Design review of an antibody Fv against an HMA domain-containing protein

The target is an HMA domain-containing protein from Coriobacteriales: MKYIIKTEGLMCGHCDASVETELLKVAGVTDADADHETQTVEVETSEAVDTNLLAQAVHAAGEKFHALSVTEA

The starting Fv, with heavy (H:) and light (L:) chains each numbered sequentially: VH: QVQLVQSGAEVKKPGSSVKVSCKASGYTINNHVIHWVRQAPGQGLEWMGEIPVEFGITDYNQRFKGRVTITADESTSTAYMELSSLRSEDTAVYYCARILSNRSLALSIWGQGTLVTVSS VL: DIVMTQTPLSLSVTPGQPASISCRSSQSLVDFDGNIFLHWYLQKPGQSPQLLIYEGSNRESGVPDRFSGSGSGTDFTLKISRVEAEDVGVYYCMQSFDDPYTFGQGTKLEIK

Here is the predicted structure of the unmutated complex.
Amino acid sequence: MKYIIKTEGLMCGHCDASVETELLKVAGVTDADADHETQTVEVETSEAVDTNLLAQAVHAAGEKFHALSVTEA
Amino acid sequence: QVQLVQSGAEVKKPGSSVKVSCKASGYTINNHVIHWVRQAPGQGLEWMGEIPVEFGITDYNQRFKGRVTITADESTSTAYMELSSLRSEDTAVYYCARILSNRSLALSIWGQGTLVTVSS
Amino acid sequence: DIVMTQTPLSLSVTPGQPASISCRSSQSLVDFDGNIFLHWYLQKPGQSPQLLIYEGSNRESGVPDRFSGSGSGTDFTLKISRVEAEDVGVYYCMQSFDDPYTFGQGTKLEIK
């Protein structure tokens, strides 16, 4: 499955990498591609994932990082 | 036009609580982060915390030691800040504010402010 | 917490003359990619703060070009090339680099 996360607060490539790392810790997540220039994260999963867990992972990567919305693509 | 409209001024006794509202006009707040900042009379600005409205994962300035609660109601496009165990030094104007997404977290849009007076 | 120190705390300026306000932070406000997390606000008497300058040097829409921001690292400056009566109020710098966000003490600008 594919999810699109709209974010706020990602400002650099290091931010992108940190968000990707935290998202890969979520069960069912197989790939994550964060892009601070567009404030989006593309997430691929092997199964349906609770969107609250995706939002929590984004925030766990940094206090100023927030998931604004998560939509299934 | 984008506006944040706050609830009216309040007078409170020490030890009570106050809940200030902040409503978006001209858009929904669902995909935004709402911040709260206060200003005591004749003093500077103090950040209190923030809430991403959709998921509600709040952050607080530890200076308030669990006395502040920030919430949001998506259905009414309204955020709330509640401050408990009020003291006279909590007399201040309370502002809500938000970021425009392309500005390094600058607080760009501010509510009109809500005066809370705590007097014994 | 990142401490923000403004100088001067008060400034009295003849109309048409320049003004300069300094803001110093207790640690760098610049990330690895060169993004600057320092912003300037004006609070006119009886009003909410309004954003003047974001990211150190970028003018907010509607802000006159007599306002300019410069600096990097820990030292930042707001300049007004020709002060006008409408510029009266208190100027604040703010950092958004780290939680909690913090403000300078403010610089009160008056016309003499």
């Amino acid at each position: 499955m594919k999810y699109i996360i709209k974010t706020e607060g990602l400002m650099c490539g290091h931010c992108d990498a940190s968000v990707e790392t935290e998202l890969l810790k979520v069960a069912g997540v197989t790939d994550a591609d964060a892009d601070h220039e567009t404030q989006t994260v593309e997430v691929e999963t092997s199964e349906a994932v609770d969107t609250n867990l995706l939002a929590q992972a984004v925030h766990a990567a940094g206090e100023k990082f927030h998931a604004l919305s998560v939509t299934e693509a | 036009q984008v506006q944040l409209v706050q609830s009216g001024a309040e007078v409170k006794k020490p030890g009570s609580s106050v809940k200030v509202s902040c409503k978006a006009s001209g858009y929904t707040i669902n995909n935004h982060v709402i911040h709260w900042v206060r200003q005591a009379p004749g003093q500077g600005l103090e950040w209190m915390g923030e809430i991403p409205v959709e998921f509600g994962i709040t952050d607080y300035n530890q200076r308030f030691k669990g006395r502040v609660t920030i919430t949001a109601d998506e259905s009414t496009s309204t955020a709330y800040m509640e401050l408990s165990s009020l003291r006279s030094e909590d007399t201040a104007v309370y502002y809500c504010a938000r970021i425009l997404s392309n500005r390094s977290l600058a607080l760009s849009i501010w509510g009109q402010g809500t005066l809370v007076t705590v007097s014994s | 917490d990142i401490v923000m120190t403004q100088t001067p705390l008060s400034l009295s300026v003849t109309p048409g003359q320049p003004a300069s306000i300094s803001c110093r932070s207790s640690q760098s406000l610049v990330d690895f990619d060169g993004n600057i997390f320092l912003h300037w606000y004006l609070q006119k008497p009886g009003q909410s703060p309004q954003l003047l300058i974001y990211e150190g040097s970028n003018r907010e829409s509607g802000v006159p070009d007599r306002f300019s921001g410069s600096g990097s690292g820990t030292d930042f400056t707001l300049k007004i090339s020709r002060v006008e009566a409408e510029d009266v109020g208190v100027y604040y710098c703010m950092q958004s680099f780290d939680d909690p966000y913090t403000f300078g003490q403010g610089t009160k600008l008056e016309i003499k």

All structures and binding effects here are model predictions, and experiments might show something different.

Candidate 1. Swapping H:Asn31 to Glu in CDR-H1 makes no appreciable difference in silico, so the starting design remains the template, the best design so far and the base for further swaps. The asparagine grazes target Leu68 and Ser69, while the glutamate grazes target Glu8 and Leu68. Nearby, H:His32 and the backbone of H:Val33 gain hydrogen bonds to target Glu8, but these bring no net predicted benefit.

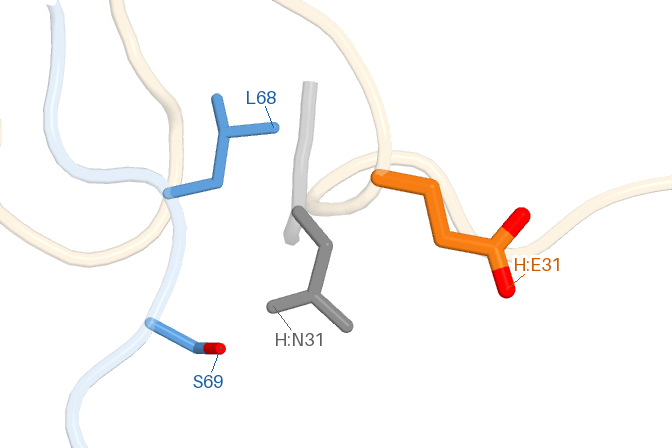
H:Asn31 to Glu is shown beside target Leu68 and Ser69, with the old side chain gray, the new one orange and target residues blue. These views use one predicted model apiece and draw its polar contacts as dashes; a bond that most other predictions lack is treated as absent in the text.

Candidate 2. H:Leu105 to Ile in CDR-H3, together with L:Glu55 to Asp in CDR-L2, underperforms in silico and is dropped. In the template, the leucine rests against target Lys64 and the glutamate only brushes target Met11. The candidate cannot be placed reliably on the target. Branching closer to the backbone may spoil the leucine's fit, but the shorter acid could also be responsible.

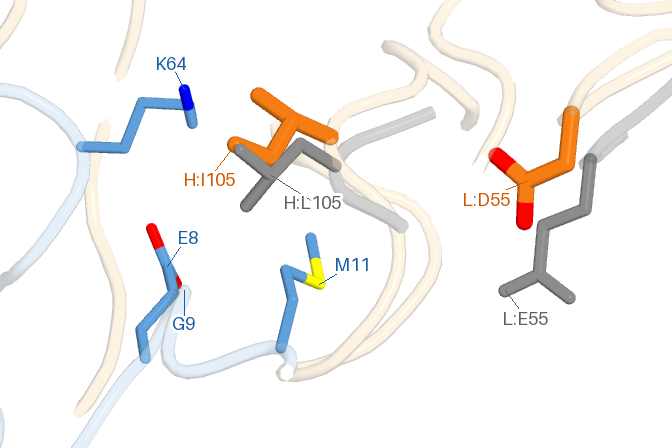
H:Leu105 to Ile and L:Glu55 to Asp are shown with target Glu8, Gly9, Met11 and Lys64.

Candidate 3. H:Ser104 to Val in CDR-H3, together with L:Asp98 to Gln in CDR-L3, is favored by the calculation and becomes the template. The valine gives up the serine's faint contact with target Met11. The glutamine just reaches target Glu63, whereas the aspartate has no consistent partner. Elsewhere, H:Asn102 gains a hydrogen bond to the backbone of target Thr7 and packing against target Glu8, although H:Glu50 now lies near the like charge of that glutamate. Valine may settle the loop, and losing an acid near target Glu63 may ease repulsion, but neither swap is tested alone.

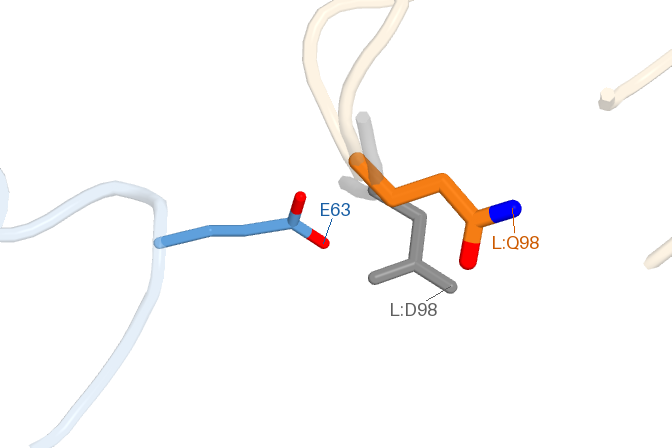
L:Asp98 to Gln is shown with target Glu63.

Candidate 4. With H:His32 to Met in CDR-H1, the Fv is expected to be a weaker binder, and the histidine stays. Its ring lightly touches target Leu68, while methionine finds no lasting contact. So small a loss hardly explains the result; the ring may help to shape its own loop.

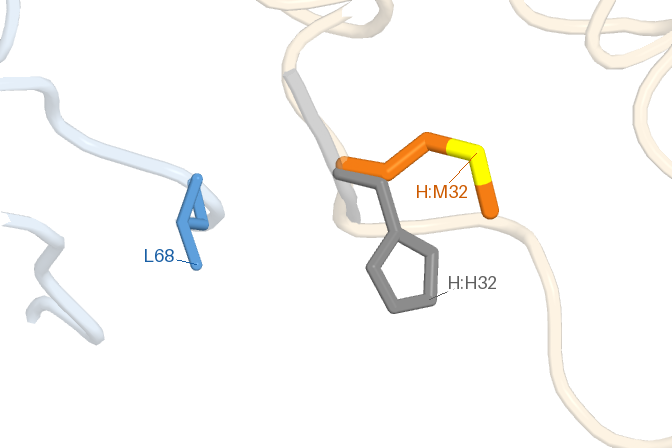
H:His32 to Met is shown with target Leu68.

Candidate 5. H:Asn102 to Arg in CDR-H3 is strongly disfavored by the calculation and is not kept. The asparagine lies against target Glu8 and Gln39 and hydrogen bonds to the backbone of target Thr7, while its own backbone pairs with that of target Gly9. No dependable binding arrangement emerges with arginine. Backbone pairing requires a close approach, which may leave little room for a long, charged side chain.

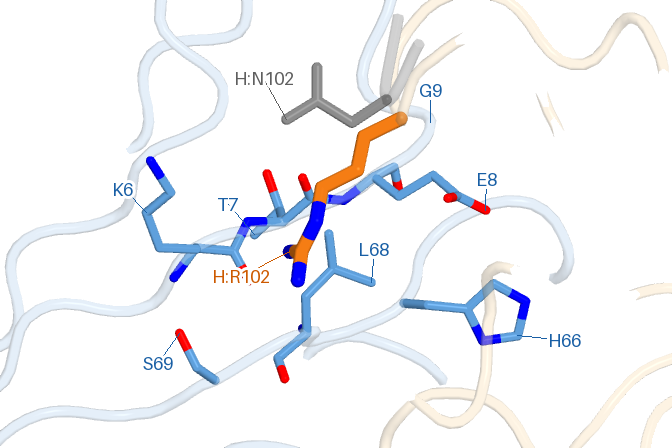
H:Asn102 to Arg is overlaid on the template's pose, with target Lys6, Thr7, Glu8, Gly9, His66, Leu68 and Ser69.

Candidate 6. Combining H:Asn102 to Lys with L:Phe37 to Ala in CDR-L1 gives what is expected to be a much weaker binder, so the template stands. The first swap removes the amide that reaches target Thr7, and the second removes a ring lying against target Met11 and Lys64. The modelled complex is too uncertain to show new contacts. Crowding by lysine and lost hydrophobic packing are both plausible causes, and this pair cannot separate them.

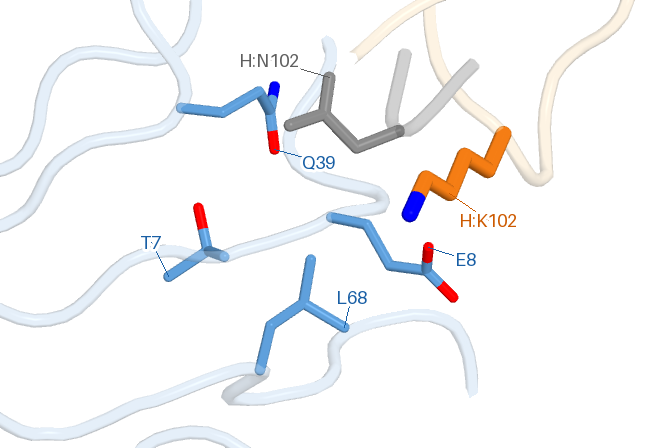
H:Asn102 to Lys is shown with target Thr7, Glu8, Gln39 and Leu68.

Candidate 7. H:Arg103 to Phe in CDR-H3 underperforms in silico, and arginine is retained. The arginine skims target Leu10, Met11 and Gln39, whereas the ring sits firmly against that glutamine. The H:Val33 backbone gains a hydrogen bond to target Glu8, H:Glu54 meets target Ser69, and H:Phe55 trades target Ala67 for Leu68. H:Glu50 is no longer close to target Glu8, but H:Asn102 loses its bond to target Thr7. Several of these shifts look helpful, so the contacts offer no clear explanation.

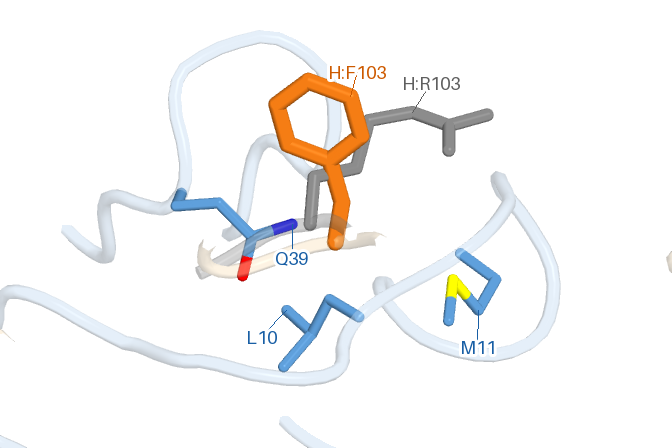
H:Arg103 to Phe is shown with target Leu10, Met11 and Gln39.

Candidate 8. Changing H:Phe55 to Asn in CDR-H2 is heavily disfavored by the calculation, leaving the template as it is. The phenylalanine spans target Thr51, Asn52 and Ala55 on a helix and target Ala67, Ser69 and Val70 on a strand. With asparagine, the Fv has no well-defined position on the target. A small polar amide probably cannot replace the broad nonpolar surface that the ring lays between helix and strand.

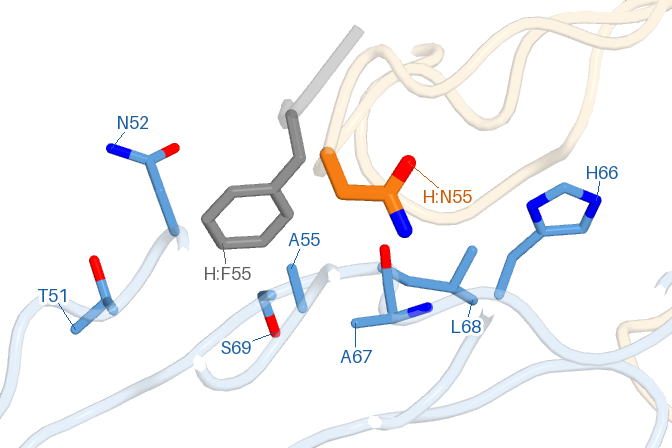
H:Phe55 to Asn is overlaid on the template's pose, with target Thr51, Asn52, Ala55 and His66 through Ser69.

Candidate 9. H:Asn102 to Thr performs about as well as the template in silico and is not adopted. Threonine keeps the packing against target Glu8 and the backbone pairing with target Gly9, but loses the contacts with target Thr7 and Gln39. The close approach of H:Glu50 to target Glu8 also disappears, which may compensate. The tie suggests that a compact residue can serve here without the asparagine's amide.

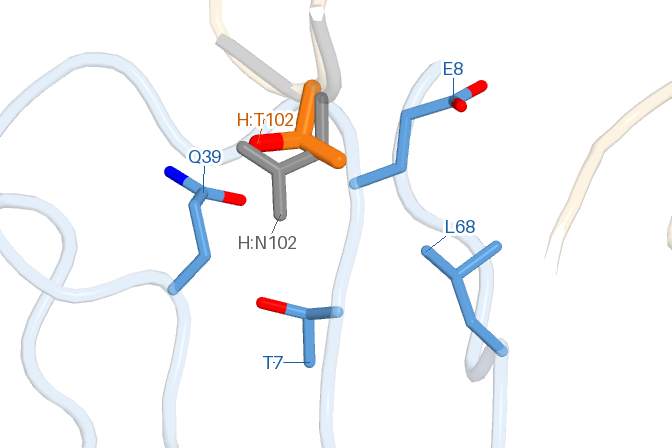
H:Asn102 to Thr is shown with target Thr7, Glu8, Gln39 and Leu68.

Candidate 10. With H:Asn102 to Leu, the Fv is expected to be a far weaker binder, and the swap is discarded. The asparagine's contacts with target Thr7, Glu8, Gly9 and Gln39 give way to a complex too uncertain to interpret. Leucine is neutral, so positive charge cannot be the whole problem at this position. Its forked end is bulkier than an amide and may obstruct the backbone pairing.

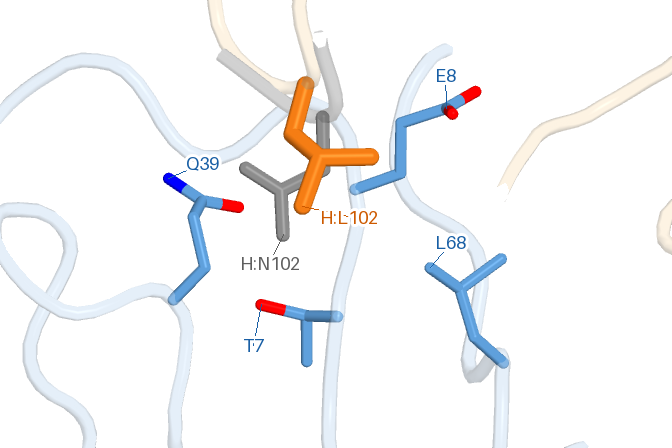
H:Asn102 to Leu is shown with target Thr7, Glu8, Gln39 and Leu68.

Candidate 11. H:Glu54 to Gly in CDR-H2 underperforms by a wide margin in silico, so the glutamate stays. It makes only glancing contact with target Leu68, yet the glycine version cannot be positioned with confidence. Direct contacts do not account for this. One possibility is that glycine loosens the loop that presents the neighboring H:Phe55.

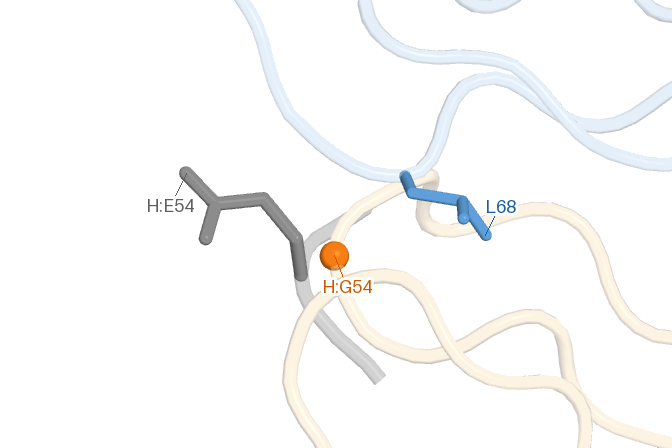
H:Glu54 to Gly is overlaid on the template's pose, with target Leu68.

Candidate 12. H:Asn102 to Pro outperforms the template in silico and is carried forward. Proline gives up the hydrogen bond to target Thr7 but preserves the packing against target Glu8 and Gln39 and the backbone bond with target Gly9. Having no backbone NH, it presumably makes that bond through its carbonyl. Its compact ring may hold CDR-H3 in a suitable shape without crowding the target. That reading fits the tolerance of asparagine and threonine and the predicted losses with the larger leucine, arginine and, in a paired swap, lysine.

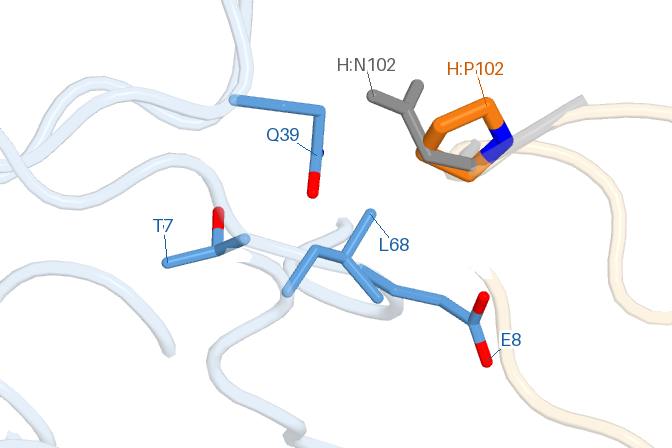
H:Asn102 to Pro is shown with target Thr7, Glu8, Gln39 and Leu68.

Candidate 13. The swap of H:Phe55 to Ala is expected to make a much weaker binder and is set aside. It removes the ring that covers target Thr51, Asn52, Ala55, Ala67, Ser69 and Val70, and no trustworthy placement remains. Since nonpolar alanine and polar asparagine both fare so poorly, the patch probably needs the size and shape of the ring.

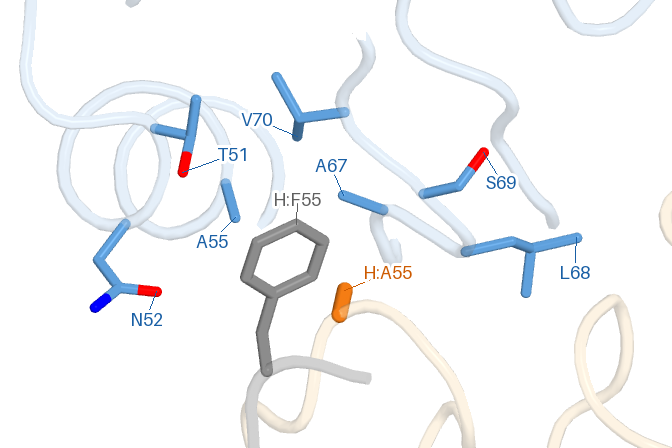
H:Phe55 to Ala is shown with target Thr51, Asn52, Ala55 and Ala67 through Val70.

Candidate 14. L:Asp99 to Asn in CDR-L3 is favored by the calculation and enters the template. Both residues lie against target Glu63 and hydrogen bond to it through their backbone, but aspartate also puts a negative charge beside that acid. Asparagine has nearly the same shape and is neutral. With the other contacts preserved, relief of charge repulsion is the likely explanation.

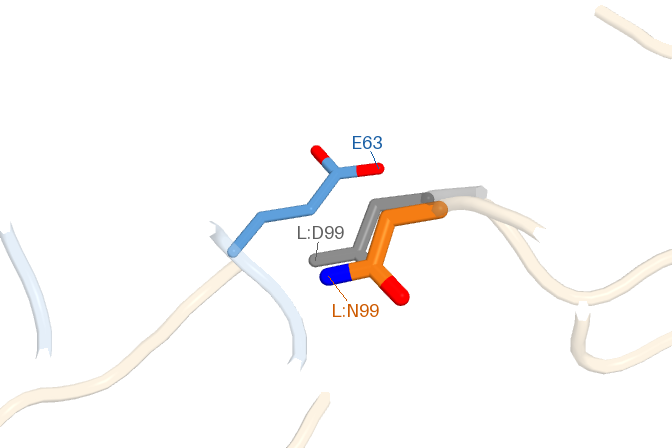
L:Asp99 to Asn is shown with target Glu63.

Candidate 15. Pairing H:Val33 to Gln in CDR-H1 with L:Asn35 to Ala in CDR-L1 underperforms severely in silico, and neither swap is kept. In the template, the valine nestles against target Glu8 and His66, and the asparagine hydrogen bonds to the backbone of target Met11. The candidate's own binding geometry is unresolved. Glutamine may be too long for the valine's space, and the alanine side chain cannot hydrogen bond, so either or both could be responsible.

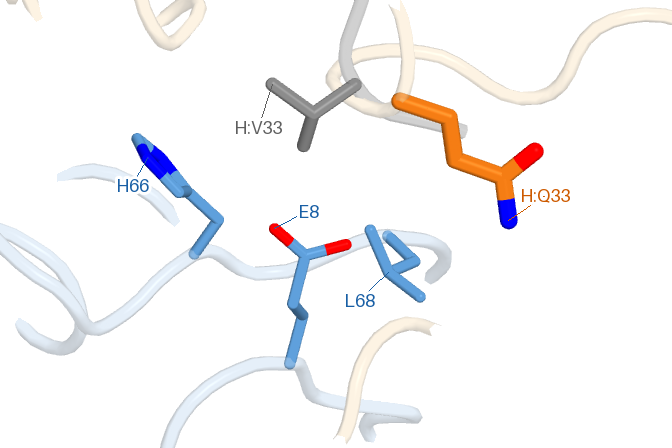
H:Val33 to Gln is overlaid on the template's pose, with target Glu8, His66 and Leu68.

Candidate 16. L:Phe32 to Ser in CDR-L1 is neither favored nor disfavored by the calculation, and the template keeps phenylalanine. Neither side chain makes a persistent contact with the target. Unlike the ring of H:Phe55, this one appears to lie outside the interface, despite belonging to a binding loop.

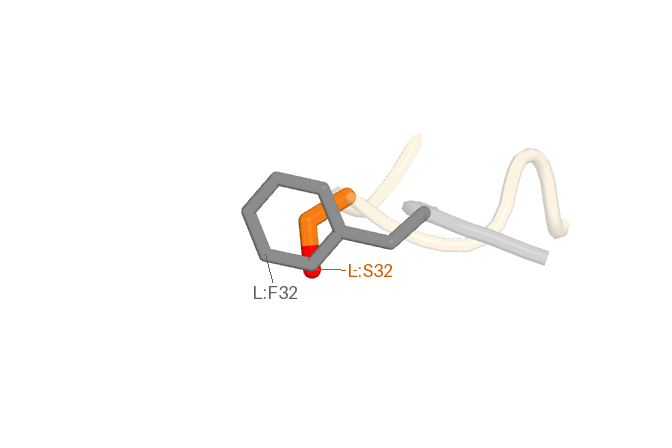
L:Phe32 to Ser is shown with no target residue close enough to be drawn.

Candidate 17. With H:Pro52 to Ala in CDR-H2 and H:Ile99 to Val in CDR-H3, the Fv is expected to be a stronger binder, and both swaps are kept. Alanine sits against target His66 as proline does, while valine only grazes target Glu8, where isoleucine makes fuller contact. The contacts alone do not explain the gain. Smaller residues may let the loops settle more comfortably, but neither swap can be credited separately.

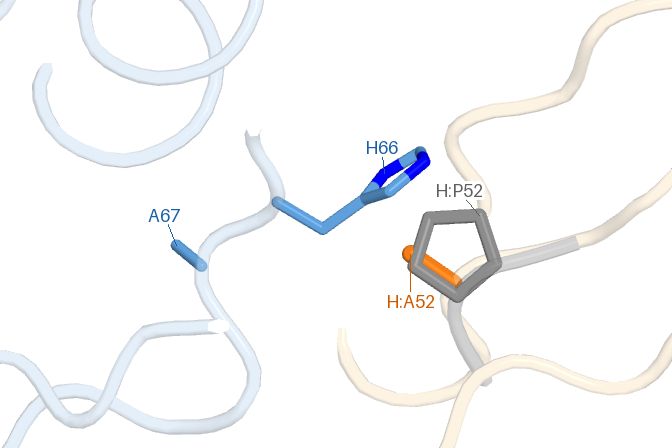
H:Pro52 to Ala is shown with target His66 and Ala67.

Candidate 17 is the best design overall. It far outperforms the starting Fv in silico, and its interface is predicted with confidence. It carries H:Pro52 to Ala, H:Ile99 to Val, H:Asn102 to Pro, H:Ser104 to Val, L:Asp98 to Gln and L:Asp99 to Asn.

Its sequence is: VH: QVQLVQSGAEVKKPGSSVKVSCKASGYTINNHVIHWVRQAPGQGLEWMGEIAVEFGITDYNQRFKGRVTITADESTSTAYMELSSLRSEDTAVYYCARVLSPRVLALSIWGQGTLVTVSS VL: DIVMTQTPLSLSVTPGQPASISCRSSQSLVDFDGNIFLHWYLQKPGQSPQLLIYEGSNRESGVPDRFSGSGSGTDFTLKISRVEAEDVGVYYCMQSFQNPYTFGQGTKLEIK

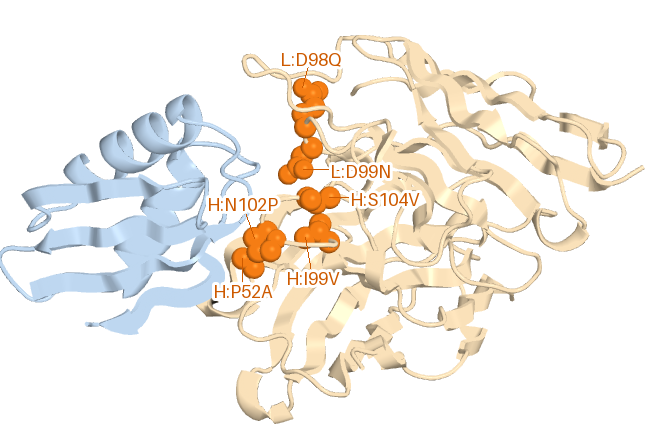
The whole final complex is shown with the target pale blue, the binder pale orange and the side chains that differ from the start as orange spheres.

Against this target, the predictions favor a large aromatic residue like H:Phe55 across the helix and strand around target Ala55 and Val70. They also favor a compact residue where CDR-H3 pairs with the backbone of target Gly9, with H:Pro102 the best of those tried. Beside target Glu63 they prefer a neutral amide to an acid, as L:Asn99 shows directly and L:Gln98 may echo.

Around these positions, the modelled interface uses small nonpolar side chains, H:Val33 and H:Ala52, against target His66, which also hydrogen bonds to H:Glu50. The larger hydrophobic H:Leu105 and L:Phe37 cover target Met11 and Lys64, while L:Asn35 bonds to the backbone of that methionine and the L:Phe97 backbone bonds to that lysine. H:Ile57 and H:Asp59 meet the helix at target His59, and L:Asp33 rests on target Cys12. These residues are either untested or changed only in pairs, so their individual requirements are less certain.

The predictions argue against shrinking H:Phe55, putting long or bulky side chains in place of H:Pro102, or returning negative charge to the neighborhood of target Glu63. They also disfavor glycine for H:Glu54, methionine for H:His32 and phenylalanine for H:Arg103, so a residue with little target contact should not be assumed free to change.